User: The target is the GyrI-like small molecule binding domain-containing protein from Weissella.

Target sequence: MKFDIKKTAEFKATRTPKIIERPRRRVLCIDGFGDPNNDHFEEYVKAMYACAYGIKMGYKKMQADSIEGDKRDFVVPPLQGYWSISEAAQKAGTWTKDDFVFRLEIVIPDFVSSDYIQRKIDETVISKPDILRIKDVYVGDIEAVTSCHILHVGPYDTEPESFKVMNDYLIAQGYDRTSKNHREIYLGDVRKAKPENLKTILEVTVQEKMVTGS

Starting nanobody, numbered sequentially along the chain: QVQLVESGGGVVQTGDSLMLSCTVSGHTSSIFGAGWFRQTPRKQREFVAAIQWIDGLTIYGNSVKGRFTVSRDNAKNMVYLRMNSLKPEDTAVYFCAVTSKVFLLQGREEDFAYWGQGTQVTVSS

Predicted structure:
């Protein structure tokens, strides 16, 4: 049995916005800052995939060596990023892409223990010391939330169009965003796709509007 | 400045549960996360758990995974540490700390800007 998280609701966004219940997820993480268009961004991505495939391949080998019939396997999920701006930029009230802060994430299935994940991270740090950011990878759990998501097709710079569609939908449904931050899930092979063919799931956390006057 | 006050420490028996609380007050608008650390007389301060305000991300020290839970109540500016299945090895002074970094909750002591005075937890055999 091969677990593929892309078959879950949070990965099945369409161009029509939808409110979903995104469950608690175990995530492989790396924190970073700055303009994602700079060459340094790739070092975060390299570190994440080095650890993710180390975890995946080691888990597959462990299951193949098992006598038991519980031979679980999984597909490495799409990369995702949780985006904000620096505290300084928030206080200043103005920002550029250099003020971005982010956490890159790869969801790891719940049946893969945090202890196993940490051991594979530690092993990868030893085996691939030439990867600049490899020591910065960690594992954590993000909480379950009510979210709204939409599929964005096209260049990243046109994402405001999709956010407008999502915002109009939220107003109509009686929901507010709970923050200005957002998560992006990068579908397909972003290195090969032309900008107009890029597919990105945009997700924001939401809550029902309070029915109160001011 | 930011002030932190821990409470809920005490003497308990092996196997018991205990909940620590941390009240965060002062200029809290630039606080983005909280953590718990502990110290015994013979050891360096040890990371216990942390929670990020922005999306509730939690991380745990290896010695407490599966036994301890960190949580928050943003409306009350409170941070909690629920400790289950306590062992004599958990005996320590427990410190609450907060960070002004939007991300970076890898349990590194240097990332936490403000610290409480600590509360003693003693676990008897």
């Amino acid at each position: 049995m091969k677990f593929d998280i892309k078959k879950t609701a949070e990965f099945k966004a369409t161009r029509t916005p939808k409110i979903i219940e995104r469950p608690r997820r175990r995530v492989l993480c790396i924190d970073g800052f700055g303009d994602p268009n700079n060459d340094h961004f790739e070092e975060y991505v390299k570190a994440m995939y080095a650890c993710a495939y180390g975890i995946k391949m080691g888990y597959k080998k462990m299951q193949a060596d098992s006598i038991e019939g519980d031979k679980r396997d999984f597909v490495v999920p799409p990369l995702q990023g949780y985006w904000s701006i620096s505290e300084a930029a928030q206080k200043a009230g103005t920002w550029t892409k250099d003020d971005f802060v982010f956490r890159l994430e790869i969801v790891i299935p719940d049946f893969v223990s945090s202890d196993y994940i940490q051991r594979k991270i530690d092993e990868t740090v030893i085996s691939k010391p030439d990867i600049l950011r490899i020591k910065d990878v960690y594992v954590g759990d993000i909480e379950a939330v009510t979210s709204c998501h939409i599929l964005h097709v096209g260049p990243y710079d046109t994402e405001p169009e999709s956010f407008k569609v999502m915002n109009d939908y939220l107003i109509a449904q009686g929901y507010d965003r709970t923050s200005k931050n957002h998560r992006e899930i990068y579908l397909g092979d972003v290195r090969k796709a032309k900008p107009e063919n890029l597919k990105t799931i945009l997700e924001v956390t939401v809550q029902e509007k309070m029915v109160t006057g001011s | 400045q930011v002030q932190l006050v821990e409470s809920g420490g005490g003497v308990v028996q092996t196997g018991d549960s205990l909940m620590l609380s941390c009240t965060v007050s002062g200029h809290t608008s630039s606080i983005f996360g909280a953590g718990w650390f502990r110290q015994t007389p013979r050891k360096q301060r040890e990371f216990v758990a942390a929670i990020q305000w922005i999306d509730g991300l939690t991380i745990y020290g290896n010695s407490v995974k599966g036994r301890f839970t960190v949580s928050r109540d943003n409306a009350k500016n409170m941070v909690y540490l629920r400790m289950n299945s306590l062992k004599p090895e958990d005996t320590a002074v427990y410190f609450c700390a907060v960070t002004s970094k939007v991300f970076l909750l890898q349990g590194r002591e240097e990332d936490f800007a403000y610290w409480g005075q600590g509360t003693q937890v003693t676990v008897s055999s």

Model: Every structure and binding outcome here is a prediction from modeling, not a measurement.

User: What does L57->Y do to the nanobody?

Model: Predicted binding is weaker. L57, in CDR2, rests against target R103 and I142, while the mutant has no reliable pose. Tyrosine's rigid ring may fit poorly where leucine sits.

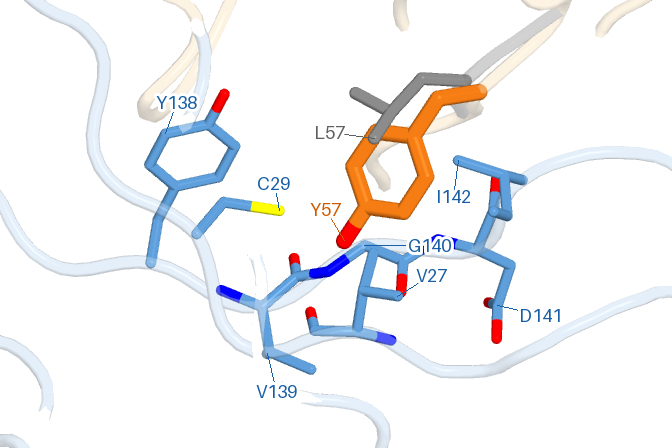
L57->Y overlaid on the earlier pose near target Y138 and I142, with the old side chain gray, the new one orange and target residues blue. Only one of the repeated predictions is pictured each time, with dashes for its possible hydrogen bonds; the discussion ignores those that don't recur across predictions.

User: And S100->H in CDR3?

Model: It scores below the starting design. S100 only grazes target E87, and the histidine mutant cannot be placed with confidence. So faint a contact does little to explain the loss.

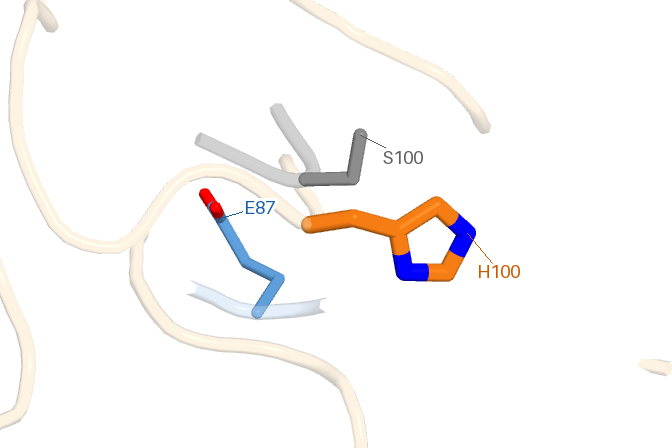
S100->H beside target E87.

User: What about L57->Q/L104->P?

Model: The pair is predicted to be damaging, and its pose is uncertain. Glutamine puts a polar group against target R103 and I142. Proline constrains CDR3 where the backbone of L104 hydrogen-bonds to target D31. Either could be responsible.

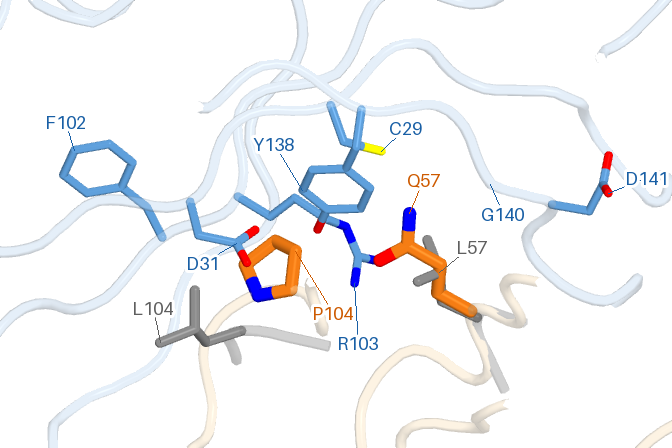
L57->Q/L104->P overlaid on the earlier pose near target D31, R103 and Y138.

User: How does L105->I in CDR3 fare?

Model: It is expected to reduce affinity. L105 just brushes target D31, and the mutant lacks a dependable pose. Isoleucine branches closer to the backbone, which might disturb the loop.

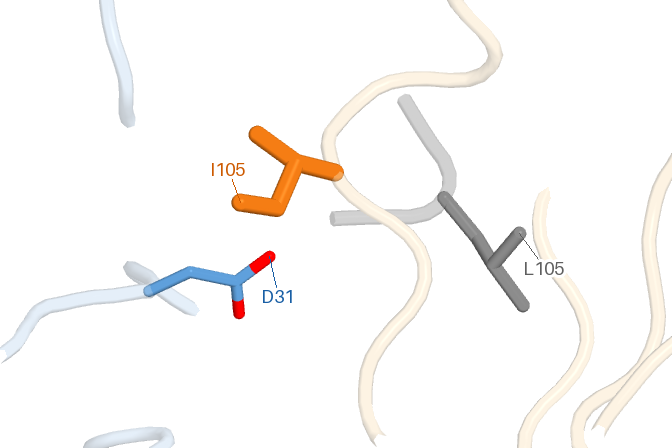
L105->I beside target D31.

User: And S30->R/L104->K?

Model: By the model, this mutant is less likely to bind, and it has no clear placement. S30, in CDR1, makes no lasting contact, while L104 bonds to target D31 through its backbone. Both mutations add positive charge, and their effects cannot be separated.

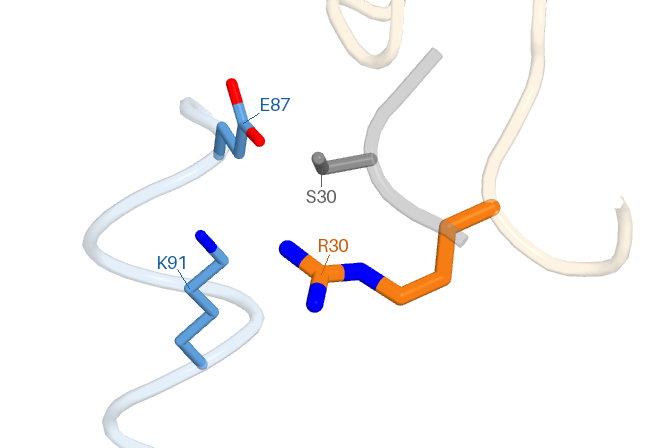
S30->R near target E87 and K91.

User: What happens with F32->Y in CDR1?

Model: Predicted binding is stronger. The ring still lies against target E87, and the added hydroxyl hydrogen-bonds to Q90 on the same helix, a plausible source of the gain. Elsewhere, binder L57 picks up target G140, and binder I54 loses target N181. This becomes the best design so far.

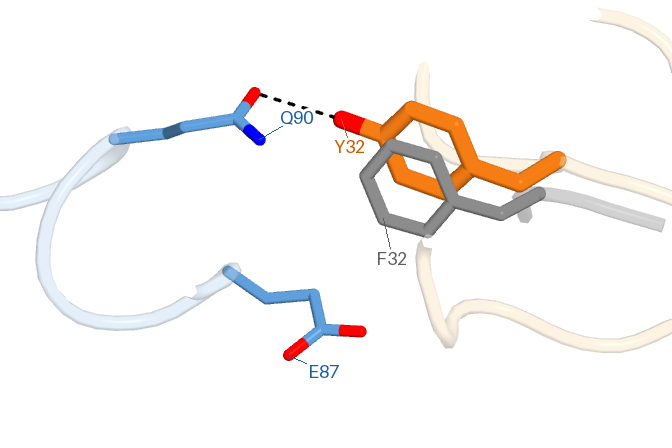
F32->Y with target E87 and Q90.

User: With Y32 in place, what does D55->L do?

Model: It scores far below the best design so far. D55, in CDR2, forms salt bridges with target R103 and R183, leans on Y82 and shares a backbone hydrogen bond with E143. Leucine cannot pair with arginine's charge, which may be why no convincing pose emerges.

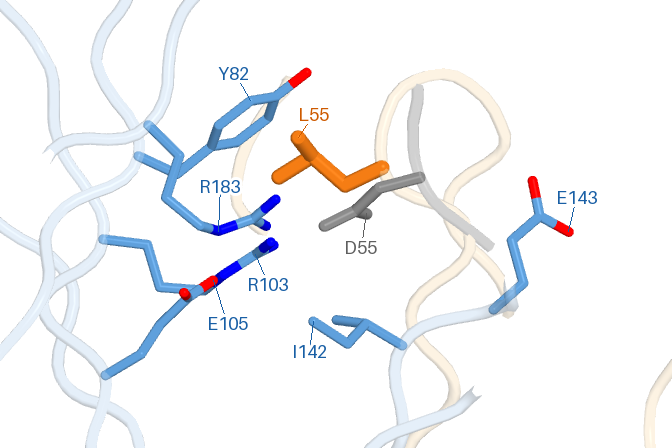
D55->L overlaid on the earlier pose near target Y82, R103 and R183.

User: How about K101->S in CDR3?

Model: It is predicted to be very damaging, leaving the pose unresolved. K101 only skims target E87. Lost charge attraction could matter, but the contacts do not account for so large a drop.

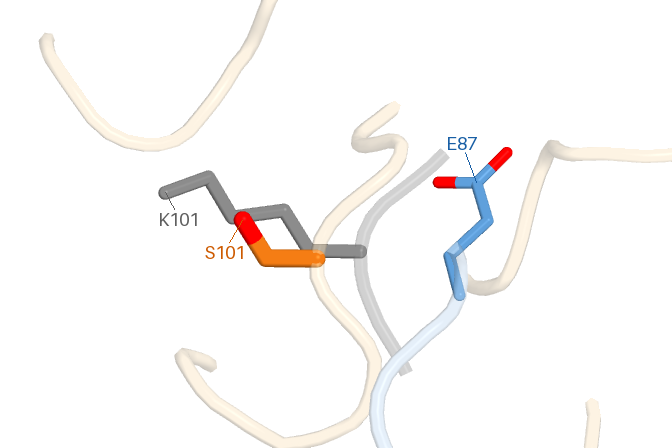
K101->S beside target E87.

User: And D55->Q?

Model: Predicted binding is much weaker, with no trustworthy pose. Glutamine is polar but, like leucine, neutral. Both outcomes suggest that pairing with target R103 and R183 outweighs any repulsion between aspartate and the target's nearby E105.

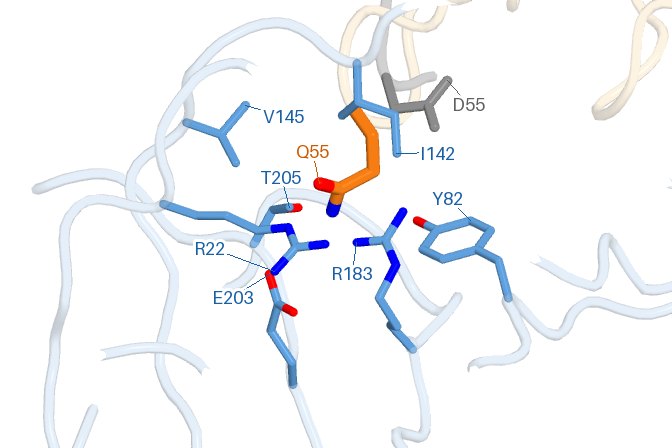
D55->Q with target Y82, I142 and R183.

User: What about L57->Y/R108->N?

Model: The pair is expected to reduce affinity sharply, and its placement is doubtful. L57 nestles against target R103, G140, D141 and I142, whereas R108, in CDR3, has no persistent contact. Tyrosine alone scores lower in the starting design, so it is a suspect, though R108->N may contribute.

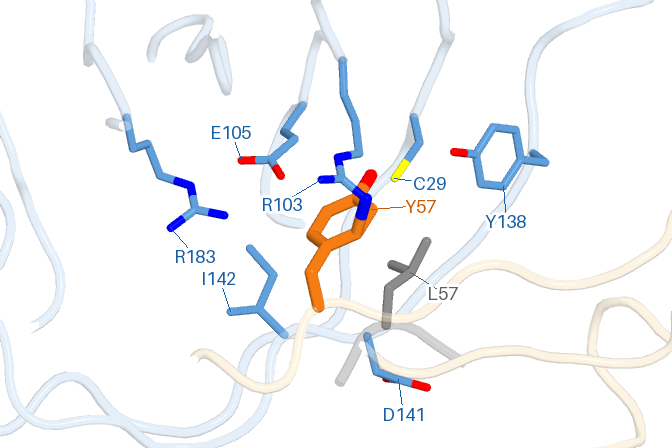
L57->Y with target R103, Y138 and I142.

User: What does L57->G give?

Model: This mutant is far less likely to bind, by the model, and settles into no firm pose. Glycine removes the side chain that covers target R103 and the G140 to I142 stretch, probably leaving a gap and loosening CDR2.

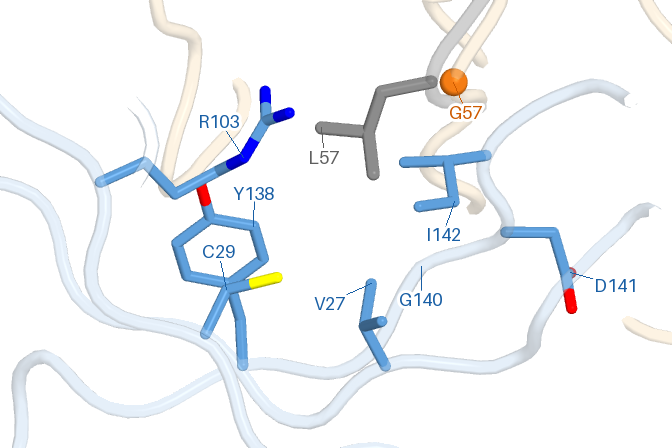
L57->G overlaid on the earlier pose near target R103, G140 and I142.

User: And Y32->V/G56->S?

Model: It scores well below the best design so far, without a reliable pose. Valine lacks the ring and hydroxyl that meet target E87 and Q90. G56 sits at the edge of target D141 and E143, where serine might crowd CDR2. Neither mutation is tested alone.

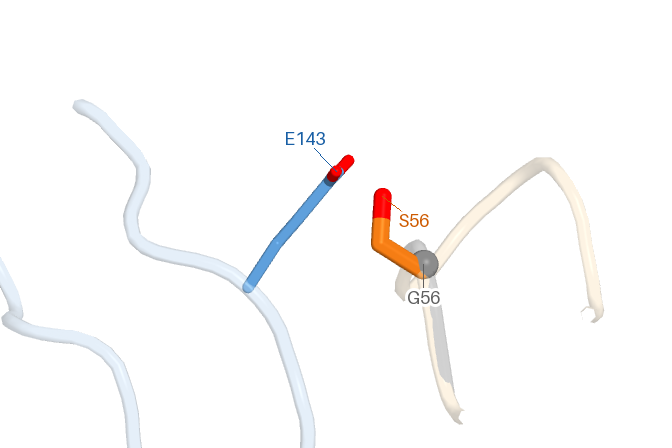
G56->S overlaid on the earlier pose near target E143.

User: How does L105->R fare?

Model: It is predicted to be strongly damaging, and the pose is uncertain. In the best design so far, the backbone of L105 hydrogen-bonds to target D31. Arginine could in principle pair with that acid, but its result, like isoleucine's, suggests that leucine's shape helps position the loop.

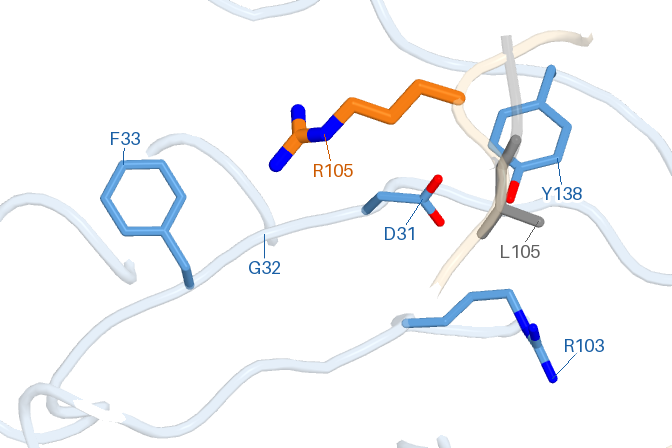
L105->R with target D31, F33 and R103.

User: What about L57->R?

Model: Predicted binding is far weaker, with no secure placement. Arginine would bring a positive charge to where leucine contacts target R103. Taken with the other replacements, this suggests a site suited to a medium-sized nonpolar side chain.

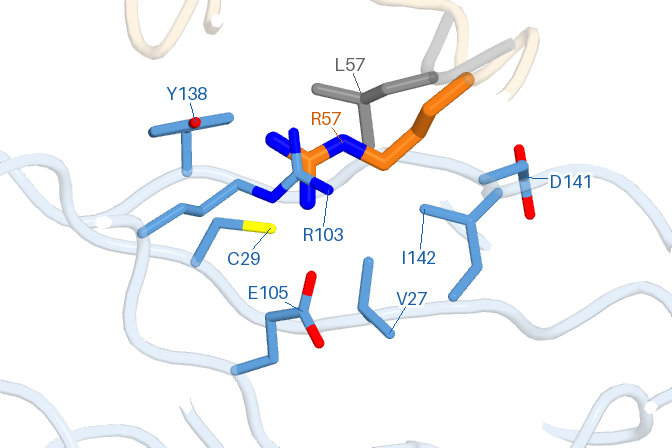
L57->R overlaid on the earlier pose near target R103, D141 and I142.

User: And Q52->H/Q106->K?

Model: The pair is expected to enhance affinity. In CDR2, Q52's hydrogen bond to target R103 gives way to H52's light contact with Y82 and R103. In CDR3, Q106 bonds to the backbone of target D136, whereas K106 reaches the backbone of K135, lies along D136 and keeps the contact with Y138. Binder V102 also gains target S86, while binder I54 loses target Y82.

Lysine may suit the acidic D136, but neither mutation can be credited separately. Both carry forward into the best design so far.

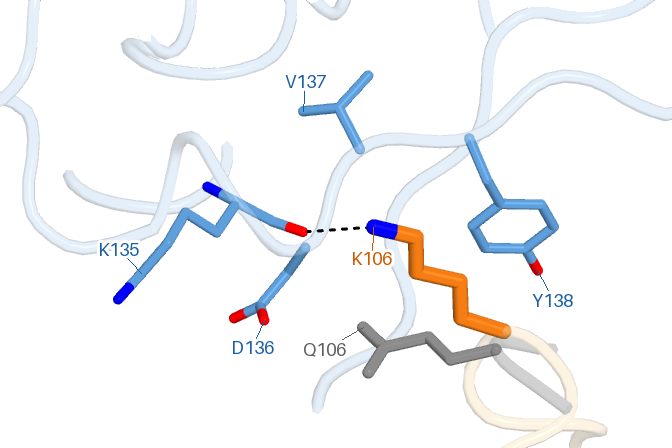
Q106->K with target K135, D136 and Y138.

User: On that design, what does V102->Q do?

Model: It is predicted to be advantageous and is kept. V102, in CDR3, rests on target S86 and V101. Glutamine retains these contacts, extends to E87 and hydrogen-bonds to the backbone of I85 and E87. Its amide probably helps by satisfying backbone groups that valine's side chain cannot. Binder S30 gains a hydrogen bond to target E87, although binder Y32 loses its bond to Q90.

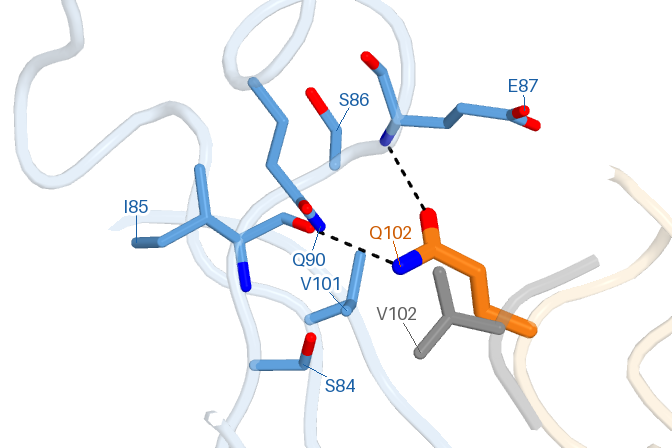
V102->Q with target I85, S86, E87 and V101.

User: Which design is best overall, and what does this target want?

Model: The best carries F32->Y/Q52->H/V102->Q/Q106->K. Its predicted binding is far stronger than the starting design's, and its modeled interface is confident.

Final sequence: QVQLVESGGGVVQTGDSLMLSCTVSGHTSSIYGAGWFRQTPRKQREFVAAIHWIDGLTIYGNSVKGRFTVSRDNAKNMVYLRMNSLKPEDTAVYFCAVTSKQFLLKGREEDFAYWGQGTQVTVSS

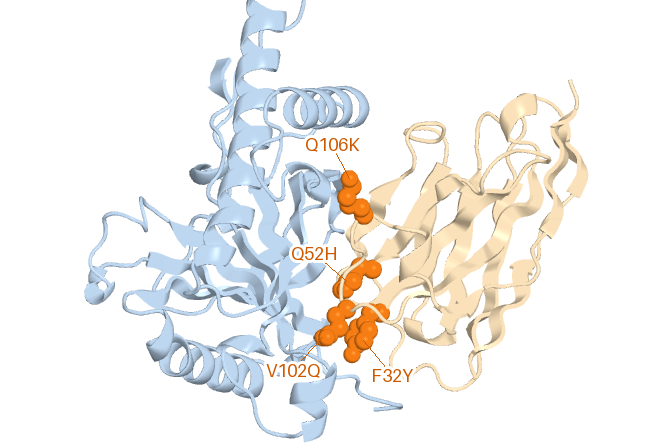
The final complex, with the target pale blue, the binder pale orange and the changed side chains as orange spheres.

In CDR2, the predictions favor an acidic side chain at 55 facing target R103 and R183, and leucine at 57 against R103, Y138 and G140 to I142. Beside them, binder T58 pairs backbones with target D141, binder I59 meets target Y138, and framework R72 forms a salt bridge with target E143, though no mutant tests these.

Around target E87, they favor tyrosine at 32 and an amide at 102 that reaches the backbone. Further along CDR3, the untested F103 lies across target D31, Y82 and V101 to R103. Leucine is preferred at 105 by target D31, and lysine at 106 by K135, D136 and Y138, the latter supported only together with H52.

The predictions argue against neutralizing D55 or putting an aromatic, a positive charge or glycine at 57. They also favor keeping S100 and K101, despite how little those residues touch the target.